The target was a recombinase family protein from Eubacteriales; the sequence shown may be only one domain of it.

Target sequence: MYQNINKIYHAAIYVRLSKEDGDISSSAKLESNSISNQKALILDFLKDKKDIEVVSVRVDDGYAGSNFERPAFQAMLEDIRHGIVDCVVVKDLSRFGREYIDSGKYIERLFPALGVRFIAIN

The starting design was a 72-residue minibinder: MPPRRTYFLLFYFGGRPVSLIELLAYSEEEARAEGERAIRRGYIDDYEVLLAESAEDADRIFDEHAAELEAQ

The two are predicted to dock like this:
Amino acid sequence: MYQNINKIYHAAIYVRLSKEDGDISSSAKLESNSISNQKALILDFLKDKKDIEVVSVRVDDGYAGSNFERPAFQAMLEDIRHGIVDCVVVKDLSRFGREYIDSGKYIERLFPALGVRFIAIN
Amino acid sequence: MPPRRTYFLLFYFGGRPVSLIELLAYSEEEARAEGERAIRRGYIDDYEVLLAESAEDADRIFDEHAAELEAQ
């Protein structure tokens, strides 16, 4: 009854605090969308997934004064291109930001082309 | 073969923390390579490996910086 061992995905959890999605409309909303809250929801979802190993948690602060870069996301893409990460998990699609979703560049083209599993837990 | 350990990196741009990274690595040198690569690619201008005792401690440090920016 032995079978081939199922593939183990090496996952990066991606978290972003976003101005565009109303995360900063009030202080109360900031608390509900905190880094800790988003991470806890994702980790709870993943606790029963035997085929997924979390190898990193990457957080970008969309409220920071940096111009236009998502440094943790960019670093994650480097790991993806090198085969270190083959699964990406986010709380919901809004963590990617509207222009990233609308372009389809990552979810519809790059991730499938590189064999990257994408999960939005919603 | 040594076990992987959790390392925490804080990414900076313009003197402000912009990203927090928690990653499994075999050594501090391997973890620092992540930060060095990010500098080389131009995504950040500095990084720090945090002396955090837990993920909760690292998250608290980063959340405090985000709260300071909003209060300004």

The structures and outcomes described here were all computed, not measured: each variant was judged by its predicted interface, and no binding was tested.

## Variant 1: R41S

Arg41 sat on the binder's first helix, where its positive charge formed a salt bridge with the target's Glu78. The mutation put a short, neutral Ser there.

Predicted binding was reduced, and Arg41 stayed in the working design. Ser41 rested against the target's Gln74 and no longer paired with Glu78. The likely reason is the lost charge pairing, though small shifts at the binder's Phe11, Phe13 and Val18 may have contributed.

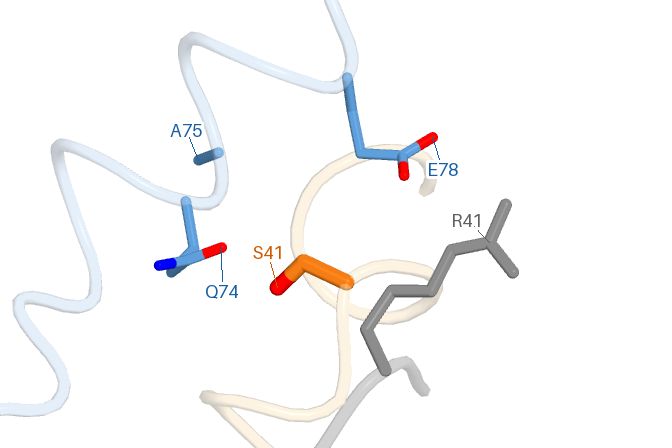
This close-up of R41S shows the old side chain in gray, the new one in orange and the target's Gln74, Ala75 and Glu78 in blue. Dashes in these pictures mark polar contacts in a single prediction; some don't hold up in repeat predictions, and the text doesn't count them.

## Variant 2: E34K

Glu34, also on the first helix, made a salt bridge with the target's Arg58, although it lay close to another acid, the target's Asp79. The mutation reversed its charge.

The variant was predicted to bind much more weakly, so Glu34 was kept. The model gave no trustworthy placement of the binder, which leaves no new contacts to read. A plausible reason is that Lys34 would repel Arg58 where Glu34 had attracted it; any attraction to Asp79 evidently did not make up for this.

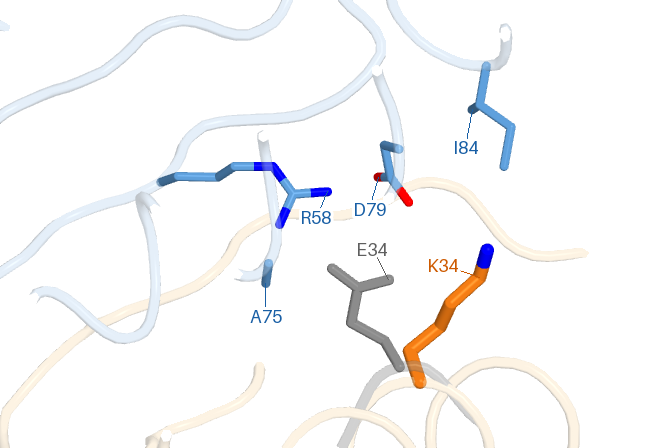
This close-up of E34K, laid onto the earlier design's pose, shows the target's Arg58, Ala75, Asp79 and Ile84.

## Variant 3: S19M

Ser19 lay on the binder's second strand. It hydrogen-bonded to the target's Asp60 and to the backbone of Ala72, and it also rested against Ala72. The mutation replaced this small polar residue with a long, nonpolar Met.

Predicted affinity decreased sharply, and the working design kept Ser19. No dependable pose emerged. Met cannot form the side-chain hydrogen bonds that Ser made, and it is much larger, so either difference could have been at fault.

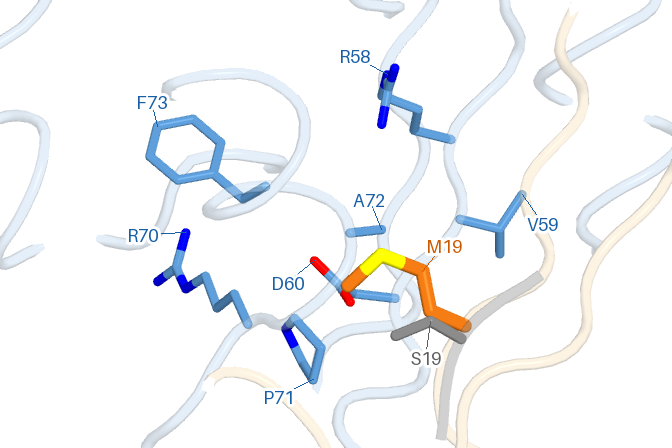
This close-up of S19M, laid onto the earlier design's pose, shows the target's Arg58, Val59, Asp60, Arg70, Pro71, Ala72 and Phe73.

## Variant 4: Y43R

Tyr43, in a binder loop, lay against the target's Pro71 and Gln74 and hydrogen-bonded to Glu78. The mutation exchanged its aromatic ring for a long, positively charged side chain.

The variant ranked worse, and Tyr43 remained. Arg43 still touched Pro71 and Gln74 and gained a salt bridge with the target's Glu69, but the hydrogen bond to Glu78 was gone, as was the binder's Ser19 contact with Ala72. Perhaps the aromatic ring suited this surface better than a charge did; the contacts alone do not settle it.

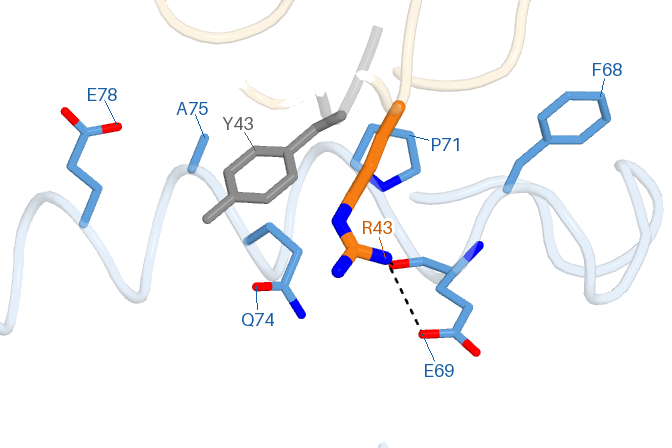
This close-up of Y43R shows the target's Phe68, Glu69, Pro71, Gln74, Ala75 and Glu78.

## Variant 5: R4W

Arg4, in a loop near the binder's start, formed a salt bridge with the target's Glu53. The mutation introduced a bulky, aromatic and uncharged Trp.

This variant ranked far worse, and Arg4 was retained. The binder could not be placed with confidence. Trp cannot pair with Glu53 as Arg did, but losing one salt bridge may not account for so large a drop.

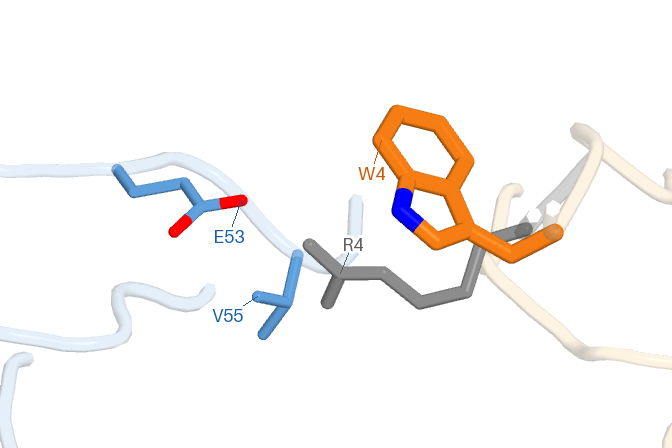
This close-up of R4W shows the target's Glu53 and Val55.

## Variant 6: R4V

The same Arg4, with its salt bridge to the target's Glu53, was next replaced by Val, which is small, nonpolar and uncharged.

Predicted binding was reduced, though less severely than with Trp, and Arg4 again stayed. Val4 had no lasting contact with the target, while the binder's Phe13 moved from Ser66 to Phe68. The missing charge pairing is a reasonable explanation in this version of the binder.

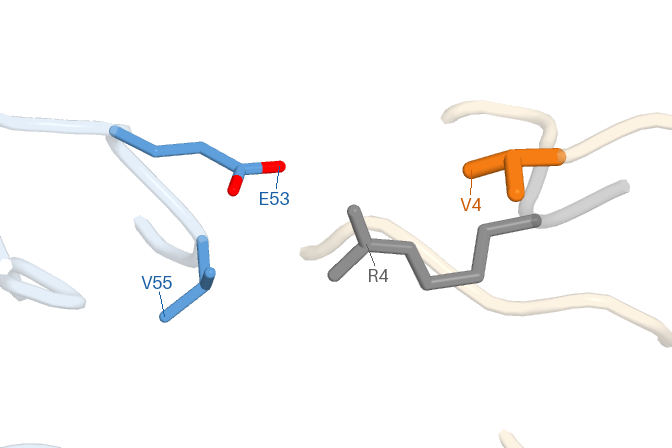
This close-up of R4V shows the target's Glu53 and Val55.

## Variant 7: S19R

Position 19 came up again. Ser19 still hydrogen-bonded to the target's Asp60 and the backbone of Ala72, and the mutation put in Arg, which is polar like Ser but far larger and positively charged.

The variant was predicted to bind much more weakly, and Ser19 was kept. Once more the pose was unreliable. Arg can hydrogen-bond and could in principle attract Asp60, so the outcome points toward size as the likelier problem here.

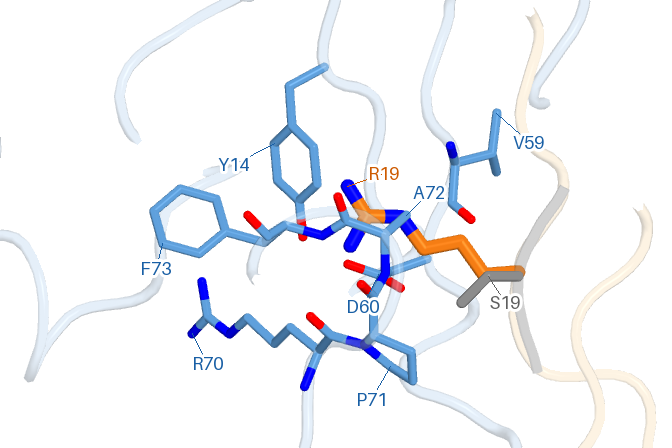
This close-up of S19R, laid onto the earlier design's pose, shows the target's Tyr14, Val59, Asp60, Arg70, Pro71, Ala72 and Phe73.

## Variant 8: I44S

Ile44, next to Tyr43 in the loop, gave the target's Pro71 a nonpolar partner. The mutation swapped it for a smaller, polar Ser.

Predicted affinity decreased by a large margin, and the working design kept Ile44. The model offered no believable arrangement to inspect. Ser probably supplied too little nonpolar surface for Pro71.

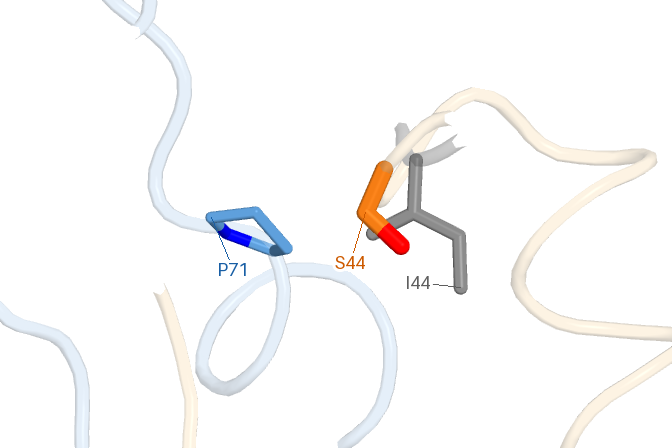
This close-up of I44S, laid onto the earlier design's pose, shows the target's Pro71.

## Variant 9: F11V

Phe11, on the binder's first strand, also lay against the target's Pro71. The mutation kept the position nonpolar but replaced the aromatic ring with the smaller Val.

The variant ranked far worse, so Phe11 remained. Its pose could not be relied on. Since both residues are nonpolar, the likely difference is the size or aromatic character of Phe.

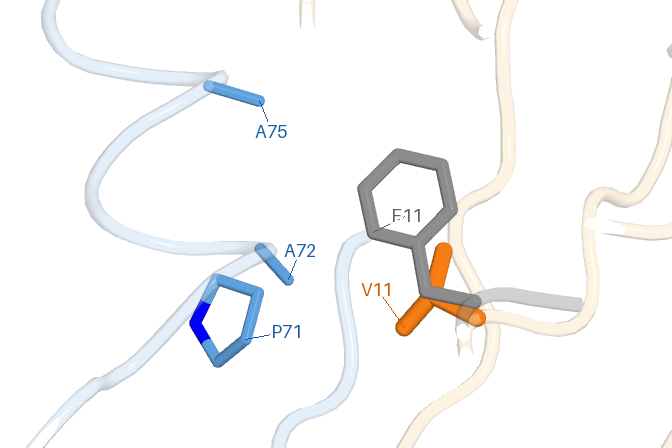
This close-up of F11V, laid onto the earlier design's pose, shows the target's Pro71, Ala72 and Ala75.

## Variant 10: L23F

Leu23, on the second strand, touched the target's Ser56. The mutation introduced Phe, a larger nonpolar residue with an aromatic ring.

Predicted binding was reduced, and Leu23 was retained. Phe23 touched the same Ser56, so the listed contacts do not explain the loss; the extra bulk may simply have fitted less well.

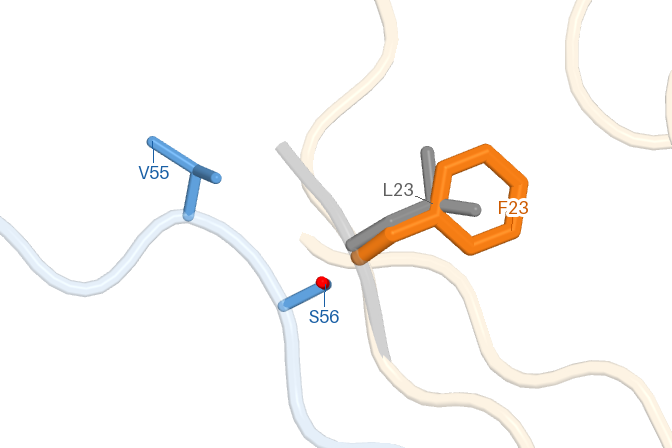
This close-up of L23F shows the target's Val55 and Ser56.

## Variant 11: L20R

Leu20, in the middle of the second strand, was joined to the target's Val59 by a hydrogen bond between the two backbones. The mutation left that backbone in place but exchanged a nonpolar side chain for a long, positively charged one.

Predicted binding was improved, and L20R was carried forward into the working design. The backbone bond to Val59 persisted, while Arg20 added a hydrogen bond to the target's Ser32 and contact with Ile35. On the second helix, the binder's Phe62 and Asp63 gained contacts with Ala28 and Lys29, although Asp59 lost its salt bridge with Lys39. Arg's greater reach and polarity probably helped.

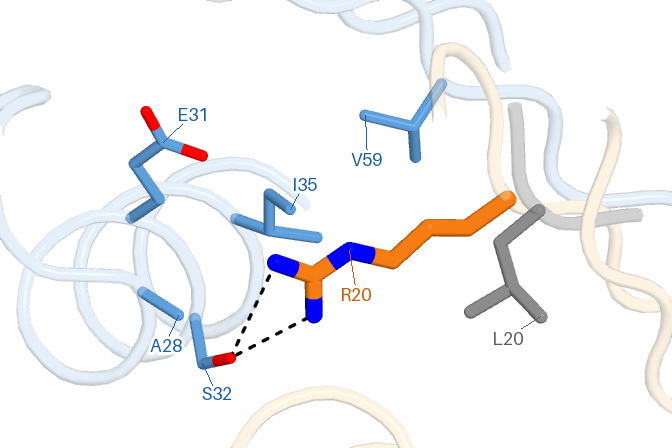
This close-up of L20R shows the target's Ala28, Glu31, Ser32, Ile35 and Val59.

## Variant 12: D63L

In the new working design, Asp63 on the second helix touched the target's Ala28 and Lys29 and hydrogen-bonded to Ser32. The mutation replaced this acid with a nonpolar Leu.

The variant was predicted to bind more weakly, and Asp63 stayed. Leu63 touched Ala28, Glu31 and Ser32 but could not hydrogen-bond through its side chain. Arg20's bond to Ser32 also disappeared. The loss of polar pairing is the likely cause.

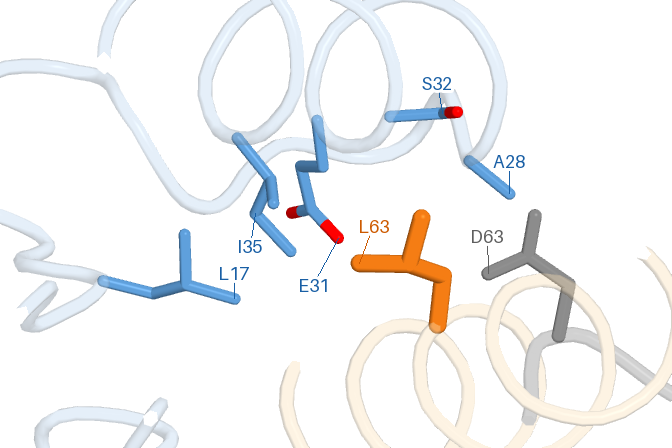
This close-up of D63L, with the old binder laid onto the new pose, shows the target's Leu17, Ala28, Glu31, Ser32 and Ile35.

## Variant 13: S19L

Ser19 still made its hydrogen bonds to the target's Asp60 and Ala72 backbone. This mutation tried Leu, which is nonpolar and bulkier than Ser.

Predicted affinity decreased greatly, and Ser19 was kept. The binder adopted a different pose, with Leu19 against the target's Tyr100. As with Met and Arg, the added size was probably incompatible with the original site.

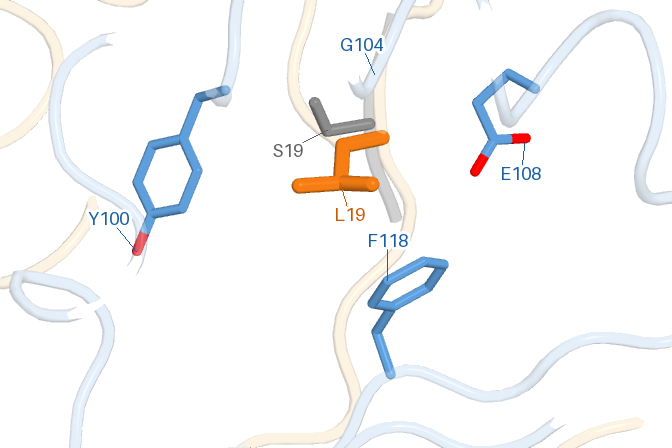
This close-up of S19L, with the old binder laid onto the new pose, shows the target's Tyr100, Gly104, Glu108 and Phe118.

## Variant 14: E70Q

Glu70, near the end of the second helix, made only marginal contact with the target's Ser26. The mutation removed its negative charge while keeping a similar size and a polar side chain.

Predicted binding was essentially unchanged, and the working design kept Glu70. Gln70 hydrogen-bonded to the backbone of Ser26, and the binder's Phe13 touched Ser66. Evidently neither addition counted for much, and the charge did not seem critical.

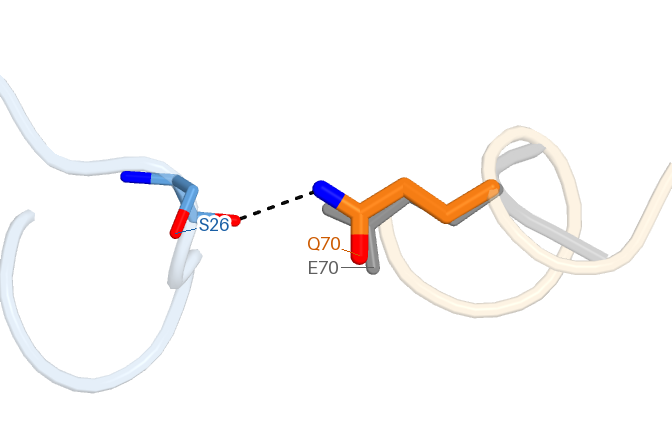
This close-up of E70Q shows the target's Ser26.

## Variant 15: R37Y

Arg37, on the first helix, formed a salt bridge with the target's Asp79. The mutation substituted an aromatic, uncharged Tyr that could still hydrogen-bond.

The variant ranked about level with the working design, which therefore kept Arg37. Tyr37 turned to the neighboring Glu78, touching it and forming a hydrogen bond. That new polar contact may have offset the lost salt bridge.

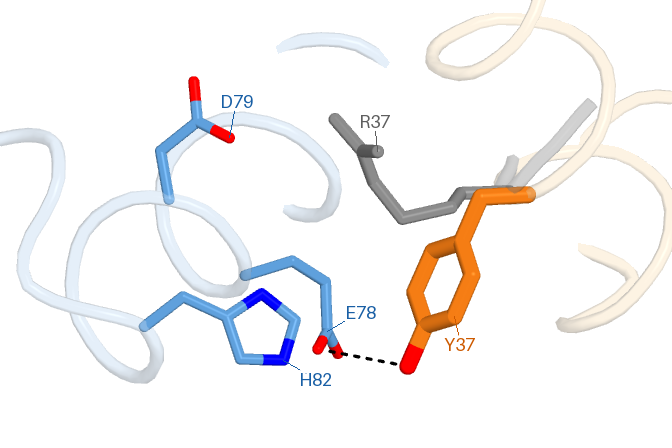
This close-up of R37Y shows the target's Glu78, Asp79 and His82.

## Variant 16: R4L

Arg4 still formed its salt bridge with the target's Glu53, now in a binder that carried Arg20. The mutation put in Leu, nonpolar and uncharged.

The variant was predicted to bind more tightly, and R4L joined L20R in the working design. Leu4 itself made no steady contact with the target. Elsewhere, the binder's Arg16 gained a salt bridge with Asp61, Leu23 touched Ser56 and Glu34 touched Ala75, while Arg20 lost its bond to Ser32. These shifts may account for the gain, but Leu4's own contacts do not.

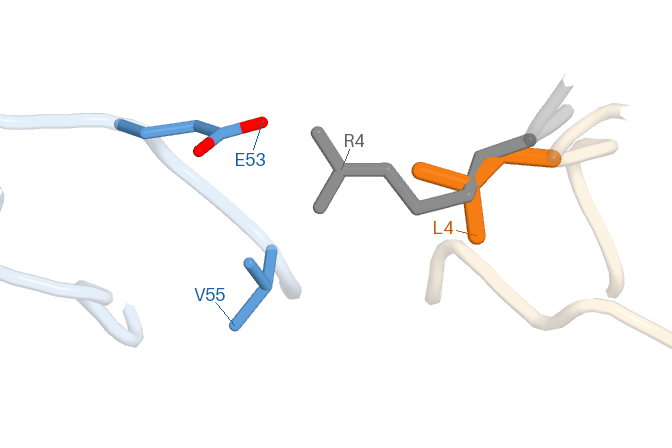
This close-up of R4L shows the target's Glu53 and Val55.

## Variant 17: R20L

By now Arg20's only listed contact was the backbone hydrogen bond to the target's Val59. The mutation returned this position to the Leu of the starting design, with Leu4 in place.

Predicted affinity decreased markedly, and Arg20 stayed. Leu20 kept the backbone bond and even touched Val59, so its own contacts do not explain the drop. The binder did lose Arg16's salt bridge with Asp61 and the contacts of Leu23 and Glu34 with Ser56 and Ala75, which may be part of the answer.

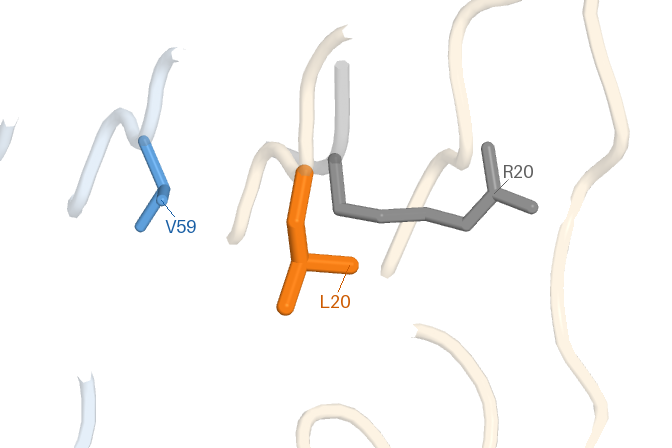
This close-up of R20L shows the target's Val59.

## The final design

The best design overall carried two mutations, R4L and L20R, and was predicted to bind more tightly than the start: MPPLRTYFLLFYFGGRPVSRIELLAYSEEEARAEGERAIRRGYIDDYEVLLAESAEDADRIFDEHAAELEAQ

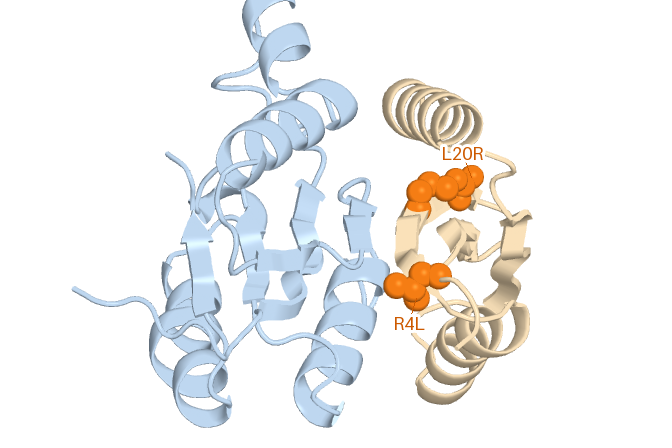
The whole final complex is shown with the target in pale blue, the binder in pale orange and the side chains that differ from the start as orange spheres.

## What this target wants from a binder

The predictions favor a binder strand, residues 18 to 24, that runs along the target's Val55 to Asp61 and is held by backbone hydrogen bonds. Within it, position 19 called for a small, polar Ser: Met, Arg and Leu, all larger, each ranked far worse. Position 20 favored Arg over Leu in both backgrounds tried, although its direct contacts only partly show why. Leu was preferred to Phe at position 23.

Around the target's Pro71, the predictions favor nonpolar or aromatic side chains: Phe11, Tyr43 and Ile44. Val at 11, Arg at 43 and Ser at 44 all did worse.

Charge should match the target locally. Glu34 suited Arg58, and Arg41 suited Glu78; reversing the first or removing the second was unfavorable. Position 37 was more tolerant, with Arg and Tyr ranking alike, as was position 70 with Glu and Gln. Asp63 was preferred to Leu.

Position 4 carries a caution. Trp and Val ranked worse in the starting design, yet Leu ranked better once Arg20 was present. Both side chain and background differed, so the salt bridge to Glu53 looks dispensable in the final design, but the reason remains open.